# Designing a minibinder for a DUF4911 protein surface

A surface that mixes carboxylates with exposed aromatic rings poses a chemical problem: covering the rings is favorable, but stripping water from the neighboring charges is costly. A 90-residue helical minibinder faced such a site on its target, a bacterial DUF4911 domain-containing protein. All structures and binding outcomes here were computed, not measured.

Target sequence: MTQLLPHIKIETHESGRVFLVIDDYELFDFIDDYLAEKFEIFSESRTSKEREGGEVISLYFPIGVTVEQVSGAISSLSAAEVEEIYRLNNG

Starting binder: NQLERRLRQVDFLVFAHEGGLIRYLVMKASQIAFYAKRNYGKSKNPEVRKLAKELIELLDELVKNAEKADMEYYAKKFKEYFIEIDKLLQ

Each mutant was built from and compared with the template, meaning the best design so far. Swapped residues always belong to the binder, and their contact partners to the target.

## 1. Lys28 to Met

Lys28, on the binder's second helix, formed salt bridges with target Asp32 and Asp33. With Met there, predicted binding fell sharply. The mutant could not be placed reliably on the target, but the loss of a positive charge beside these acids was the likely cause.

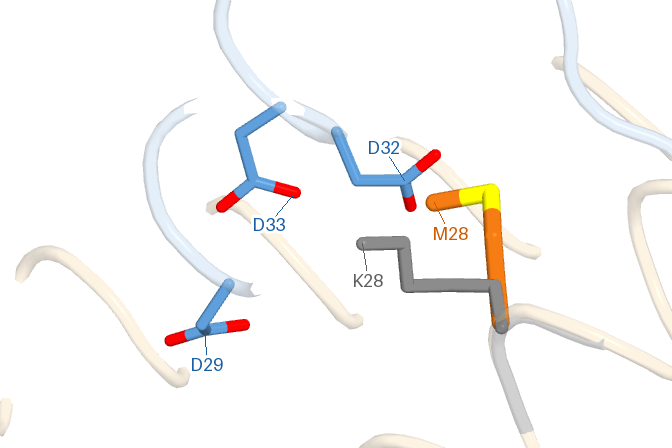
Lys28 to Met, overlaid on the template's pose near target Asp29, Asp32 and Asp33, with the old side chain gray, the new one orange and target residues blue. In every panel, a dashed line is a polar contact in that particular model; some don't hold up in repeat predictions, and the text doesn't count them.

## 2. Phe12 to Leu

Phe12, on the first helix, rested against target Ala36 and Glu37. Modelled binding with Leu was improved, and this mutant became the template. Leu kept the Glu37 contact, while binder Arg8 gained a salt bridge to that glutamate. The smaller side chain may have let the helices settle together.

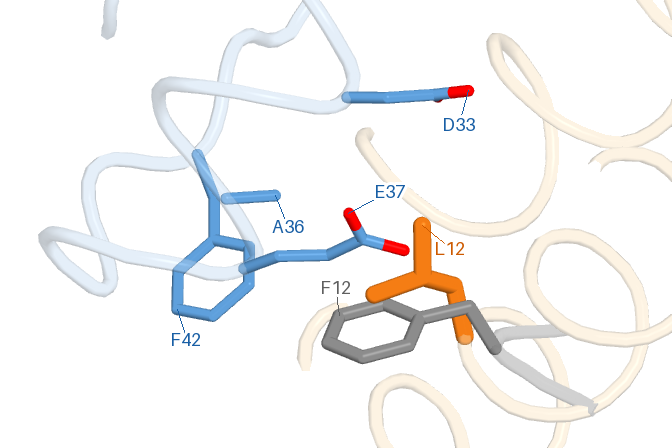
Phe12 to Leu, near target Asp33, Ala36, Glu37 and Phe42.

## 3. Phe15 to Lys and Gly19 to Lys

Further along the first helix, Phe15 touched target Phe42, and Gly19 had no regular partner. Lysine at both positions gave a better predicted binder, which was carried forward. Both lysines paired with Glu40 in a target loop, and Lys19 also lay against Phe42. Charge pairing probably helped, though neither swap was tested alone.

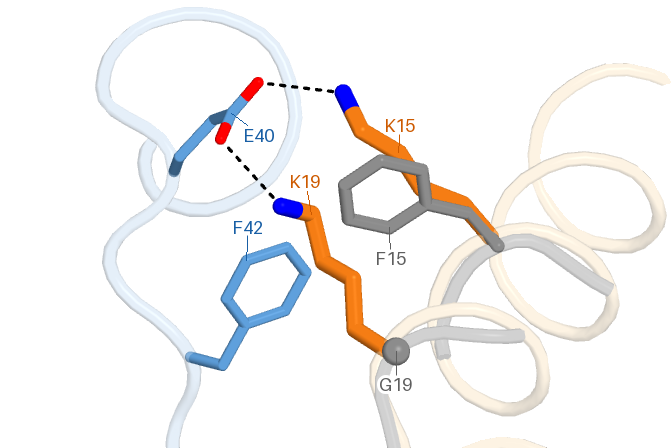
Phe15 to Lys and Gly19 to Lys, beside target Glu40 and Phe42.

## 4. Glu80 to Lys

Glu80, on the fourth helix, made no lasting target contact. With Lys, computed binding stayed about level, and the template was kept. Lys found no partner either, suggesting that positive charge away from the interface added little.

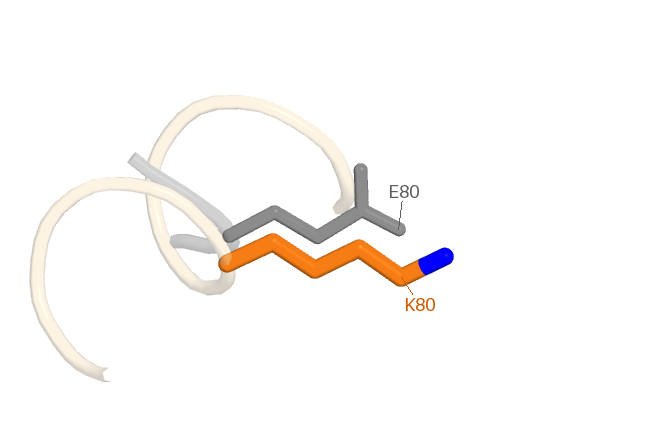
Glu80 to Lys, with no target residue near enough to show.

## 5. Lys19 to Gly and Lys28 to Glu

Lys19 engaged target Glu40 and Phe42, while Lys28 bridged Asp32 and Asp33. Predicted binding under these swaps was severely impaired. Gly19 lost the loop contacts, and Glu28 set a negative charge beside the aspartates. Repulsion plausibly compounded the loss of salt bridges.

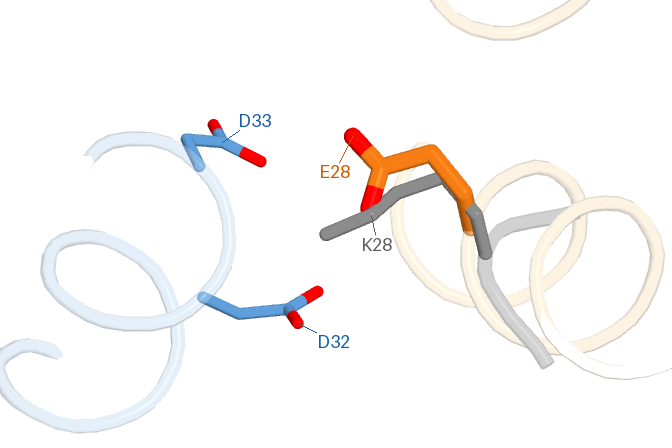
Lys28 to Glu, facing target Asp32 and Asp33.

## 6. Gln9 to Met and Arg38 to Leu

Gln9, on the first helix, hydrogen-bonded to target Asp29 and Asp33; Arg38, on the second, paired with Glu26 in this template. Together the swaps made a worse binder in the model. Met9 only grazed Asp33, and Leu38 held no contact, presumably because nonpolar side chains could not replace those polar bonds.

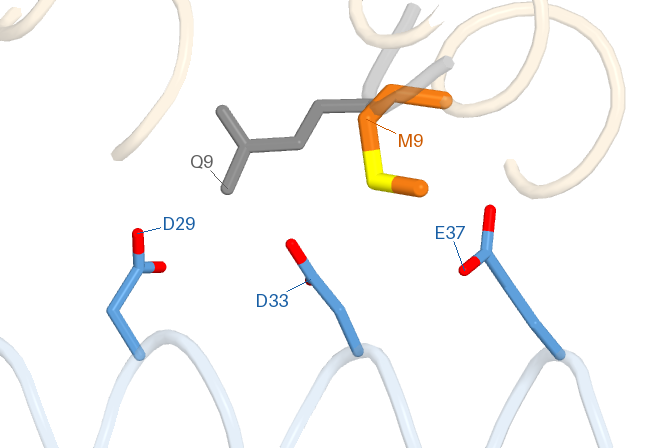
Gln9 to Met, near target Asp29, Asp33 and Glu37.

## 7. Arg5 to Gly

Arg5, early in the first helix, formed salt bridges with target Asp29 and Asp33. With Gly, expected binding went down. Gly offered no contact, and a new bridge from binder Lys28 to Asp29 apparently did not compensate. Glycine may also have loosened the helix.

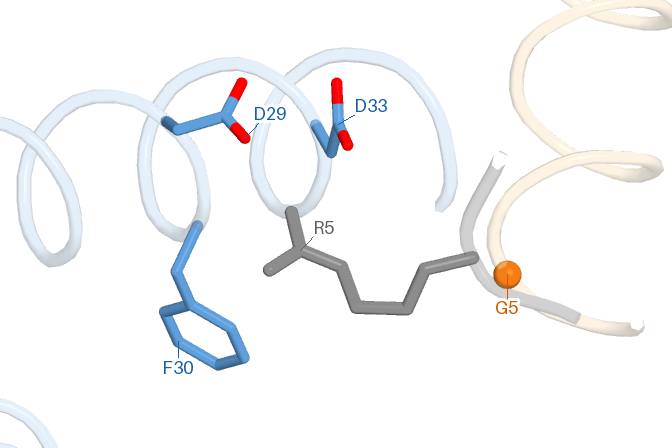
Arg5 to Gly, near target Asp29, Phe30 and Asp33.

## 8. Tyr24 to Lys and Met27 to Leu

On the second helix, Tyr24 covered target Ala36, Phe42 and Ser43, while Met27 touched Ser43, Ser45 and Leu59. Computed binding was greatly weakened in this mutant. Lys24 bridged to Asp32, hydrogen-bonded to Ser43 and touched Phe42, and Leu27 met Ser45 and Arg46. The new polar bonds seemingly could not repay the packing given up.

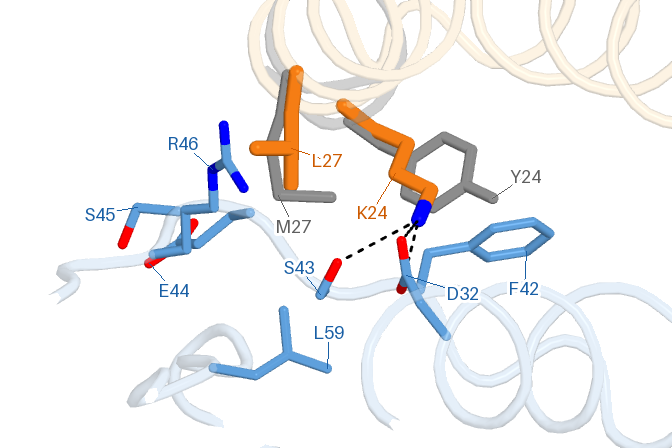
Tyr24 to Lys and Met27 to Leu, with target residues including Asp32, Phe42, Ser43, Ser45 and Arg46.

## 9. Arg23 to Lys and Gln31 to Thr

On the same helix, Arg23 paired with target Glu44 but sat near the like-charged target Arg17; Gln31 leaned on Phe28. The result was a better predicted binder and a new template. Lys23 touched Glu44 without the salt bridge or the close approach to Arg17. Thr31 kept Phe28 and hydrogen-bonded to Arg46, with a backbone hydrogen bond to Tyr25. Reduced repulsion, the added bonds or both could explain the gain.

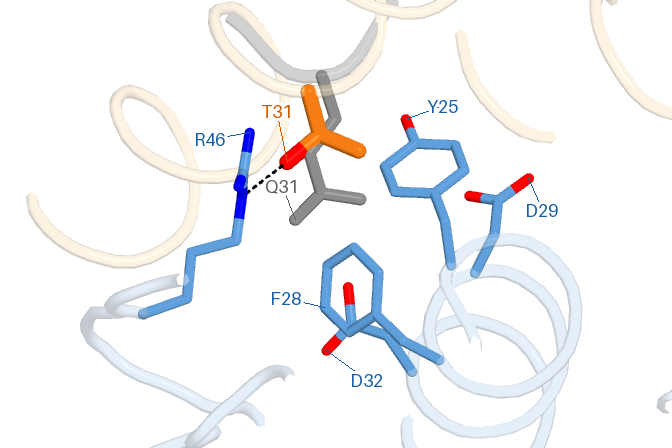
Gln31 to Thr, with target residues including Tyr25, Phe28 and Arg46.

## 10. Leu12 to Phe and Ser30 to Gln

Leu12 sat among target Asp33, Ala36 and Glu37, while Ser30, on the second helix, just brushed Arg46. With both swapped, modelled binding dropped. Phe12 reached Phe42 but left Asp33, and Gln30 had no stable partner. This agreed with the earlier preference for Leu, although Gln30 may have contributed.

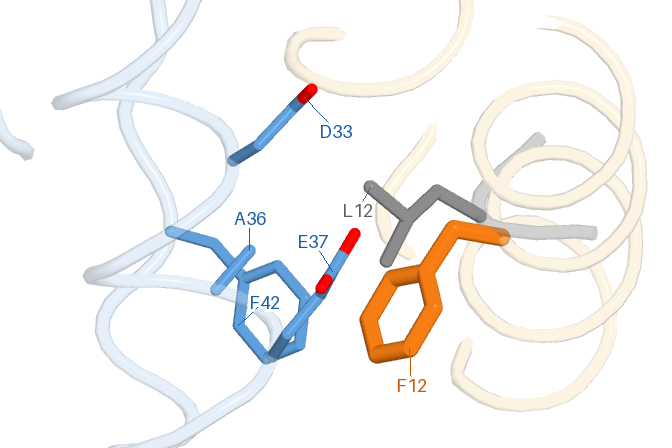
Leu12 to Phe, near target Asp33, Ala36, Glu37 and Phe42.

## 11. Ser30 to Trp and Arg38 to Lys

Ser30 scarcely reached target Arg46, whereas Arg38 now lay against Tyr25 and paired with Glu55. Predicted binding was essentially preserved, and the template stood. Neither new residue held a contact, so Arg38's interactions seemed dispensable, or were offset by packing gained elsewhere, such as binder Met27 on target Leu59.

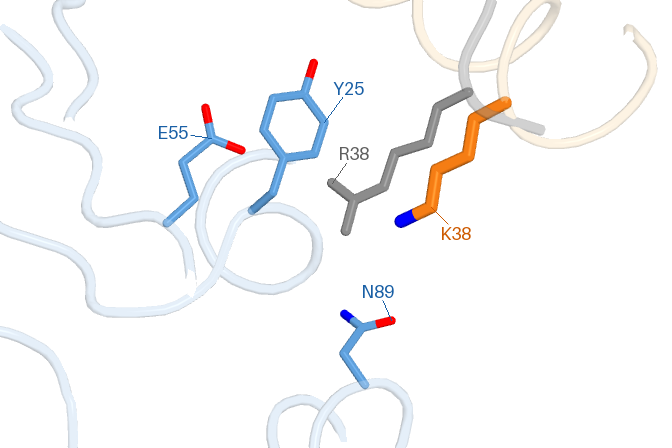
Arg38 to Lys, near target Tyr25, Glu55 and Asn89.

## 12. Tyr24 to Leu and Phe34 to Met

Tyr24 spanned target Ala36, Phe42 and Ser43, and Phe34, further along the second helix, met Tyr25. Replacing both gave a far worse predicted binder. No trustworthy bound arrangement emerged, so contacts could not explain the result; lost aromatic packing was a reasonable guess.

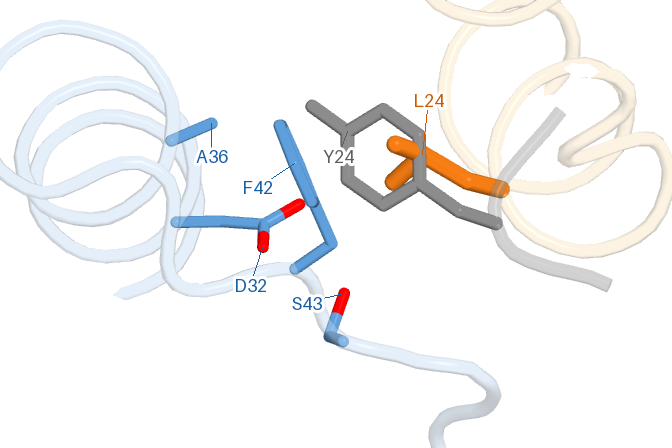
Tyr24 to Leu, with target Asp32, Ala36, Phe42 and Ser43.

## 13. Gln9 to Tyr

Gln9 hydrogen-bonded to both target Asp29 and Asp33. With Tyr, computed binding fell steeply. The ring pressed against both aspartates but hydrogen-bonded only to Asp29, probably crowding the carboxylates and leaving Asp33 less well satisfied.

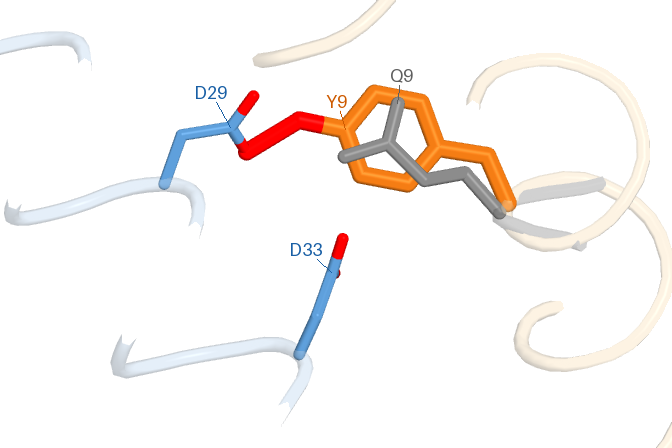
Gln9 to Tyr, beside target Asp29 and Asp33.

## 14. Thr31 to Ile

Thr31 touched target Phe28 and made hydrogen bonds with Tyr25 and Arg46. Modelled binding with Ile was about unchanged, so Thr stayed. Ile kept only the Phe28 contact, while binder Ser30 took up a hydrogen bond to Arg46. The threonine hydroxyl therefore appeared replaceable.

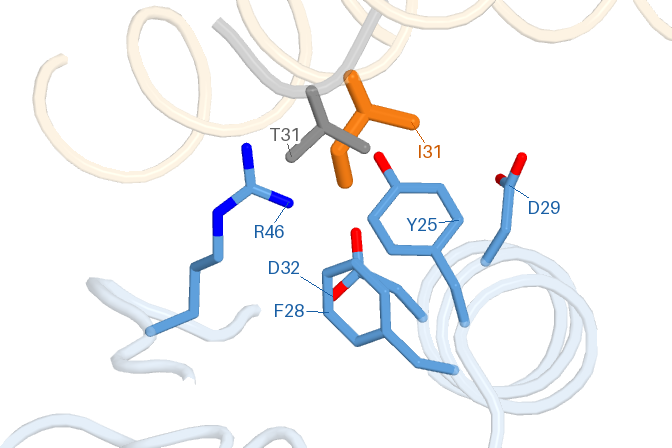
Thr31 to Ile, with target residues including Tyr25, Phe28 and Arg46.

## 15. Arg8 to His and Gln9 to Asp

Arg8 paired with target Glu37, and Gln9 bonded to Asp29 and Asp33. These swaps produced a much worse binder in the prediction. His8 hardly reached Glu37, and Asp9 sat near the like-charged Asp33. Binder Arg5 also lost its bridge to Asp33, and binder Lys28 its bridge to Asp32, suggesting that repulsion disturbed the surrounding network.

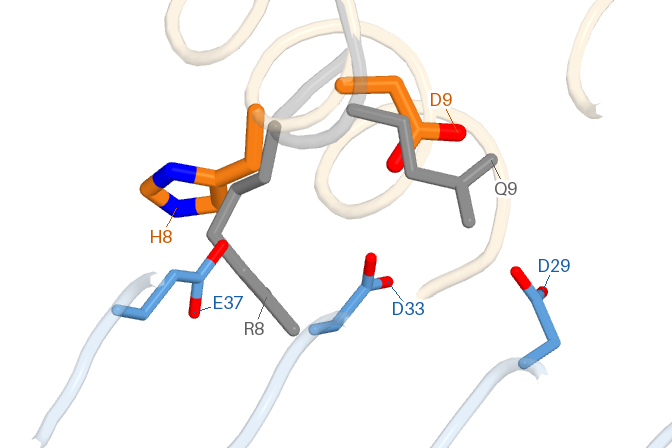
Arg8 to His and Gln9 to Asp, near target Asp29, Asp33 and Glu37.

## 16. Arg8 to Ile and Tyr24 to Met

Arg8 bridged to target Glu37, while Tyr24 lay across Ala36, Phe42 and Ser43. With both replaced, expected binding went far down. Ile8 touched Glu37 without pairing its charge. Met24 kept Phe42 and Ser43 and reached Glu44 and Pro62, but left Ala36. The wider reach apparently did not make up for the ring and the salt bridge.

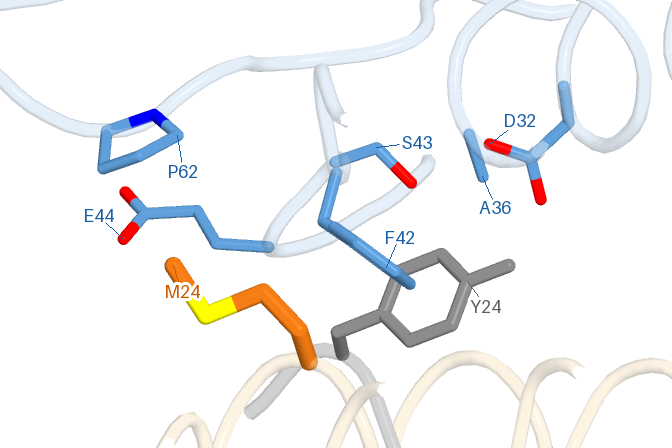
Tyr24 to Met, with target residues including Ala36, Phe42, Ser43, Glu44 and Pro62.

## 17. Met27 to Arg and Arg38 to Ala

Met27 ran along the target strand at Glu44, Ser45 and Arg46, and Arg38 engaged Tyr25 and Glu55. Predicted binding under these swaps was impaired. Arg27 bridged to Asp32 and hydrogen-bonded to Ser43, but Ala38 had no partner, and binder Thr31 lost its bond to Arg46. A positive charge beside target Arg46 may have been costly, though the swaps' effects could not be separated.

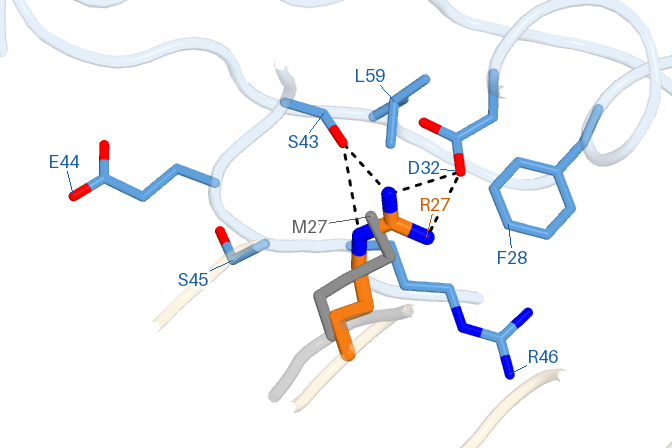
Met27 to Arg, with target residues including Asp32, Ser43, Ser45 and Arg46.

## What this target wants from a binder

The best design was mutant 9, predicted to bind far better than the start. It carried Phe12 to Leu, Phe15 to Lys, Gly19 to Lys, Arg23 to Lys and Gln31 to Thr.

Final binder: NQLERRLRQVDLLVKAHEKGLIKYLVMKASTIAFYAKRNYGKSKNPEVRKLAKELIELLDELVKNAEKADMEYYAKKFKEYFIEIDKLLQ

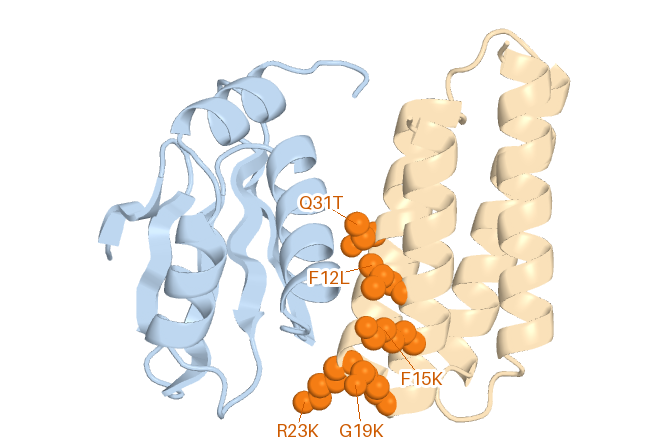
The final complex, with the target pale blue, the binder pale orange and side chains that differ from the start as orange spheres.

The predictions favored positive charges and hydrogen-bond donors against the target's acidic helix. Binder Arg5, Gln9 and Lys28 served the Asp29, Asp32 and Asp33 cluster, and single swaps supported each. Evidence for binder Arg8 at Glu37, and Lys15 and Lys19 at Glu40, came only from paired swaps.

For packing, the predictions preferred Leu over Phe at binder position 12, and designs retaining Tyr24 near target Phe42 and Met27 along the strand. Every mutant lacking Tyr24 fared far worse, though each carried another swap. Binder position 31 accepted Thr or Ile, and positions 30, 38 and 80 tolerated some change.

The models argued against placing acids opposite the aspartate cluster, replacing its partners with nonpolar or bulky aromatic residues, and trading established packing for an extra salt bridge.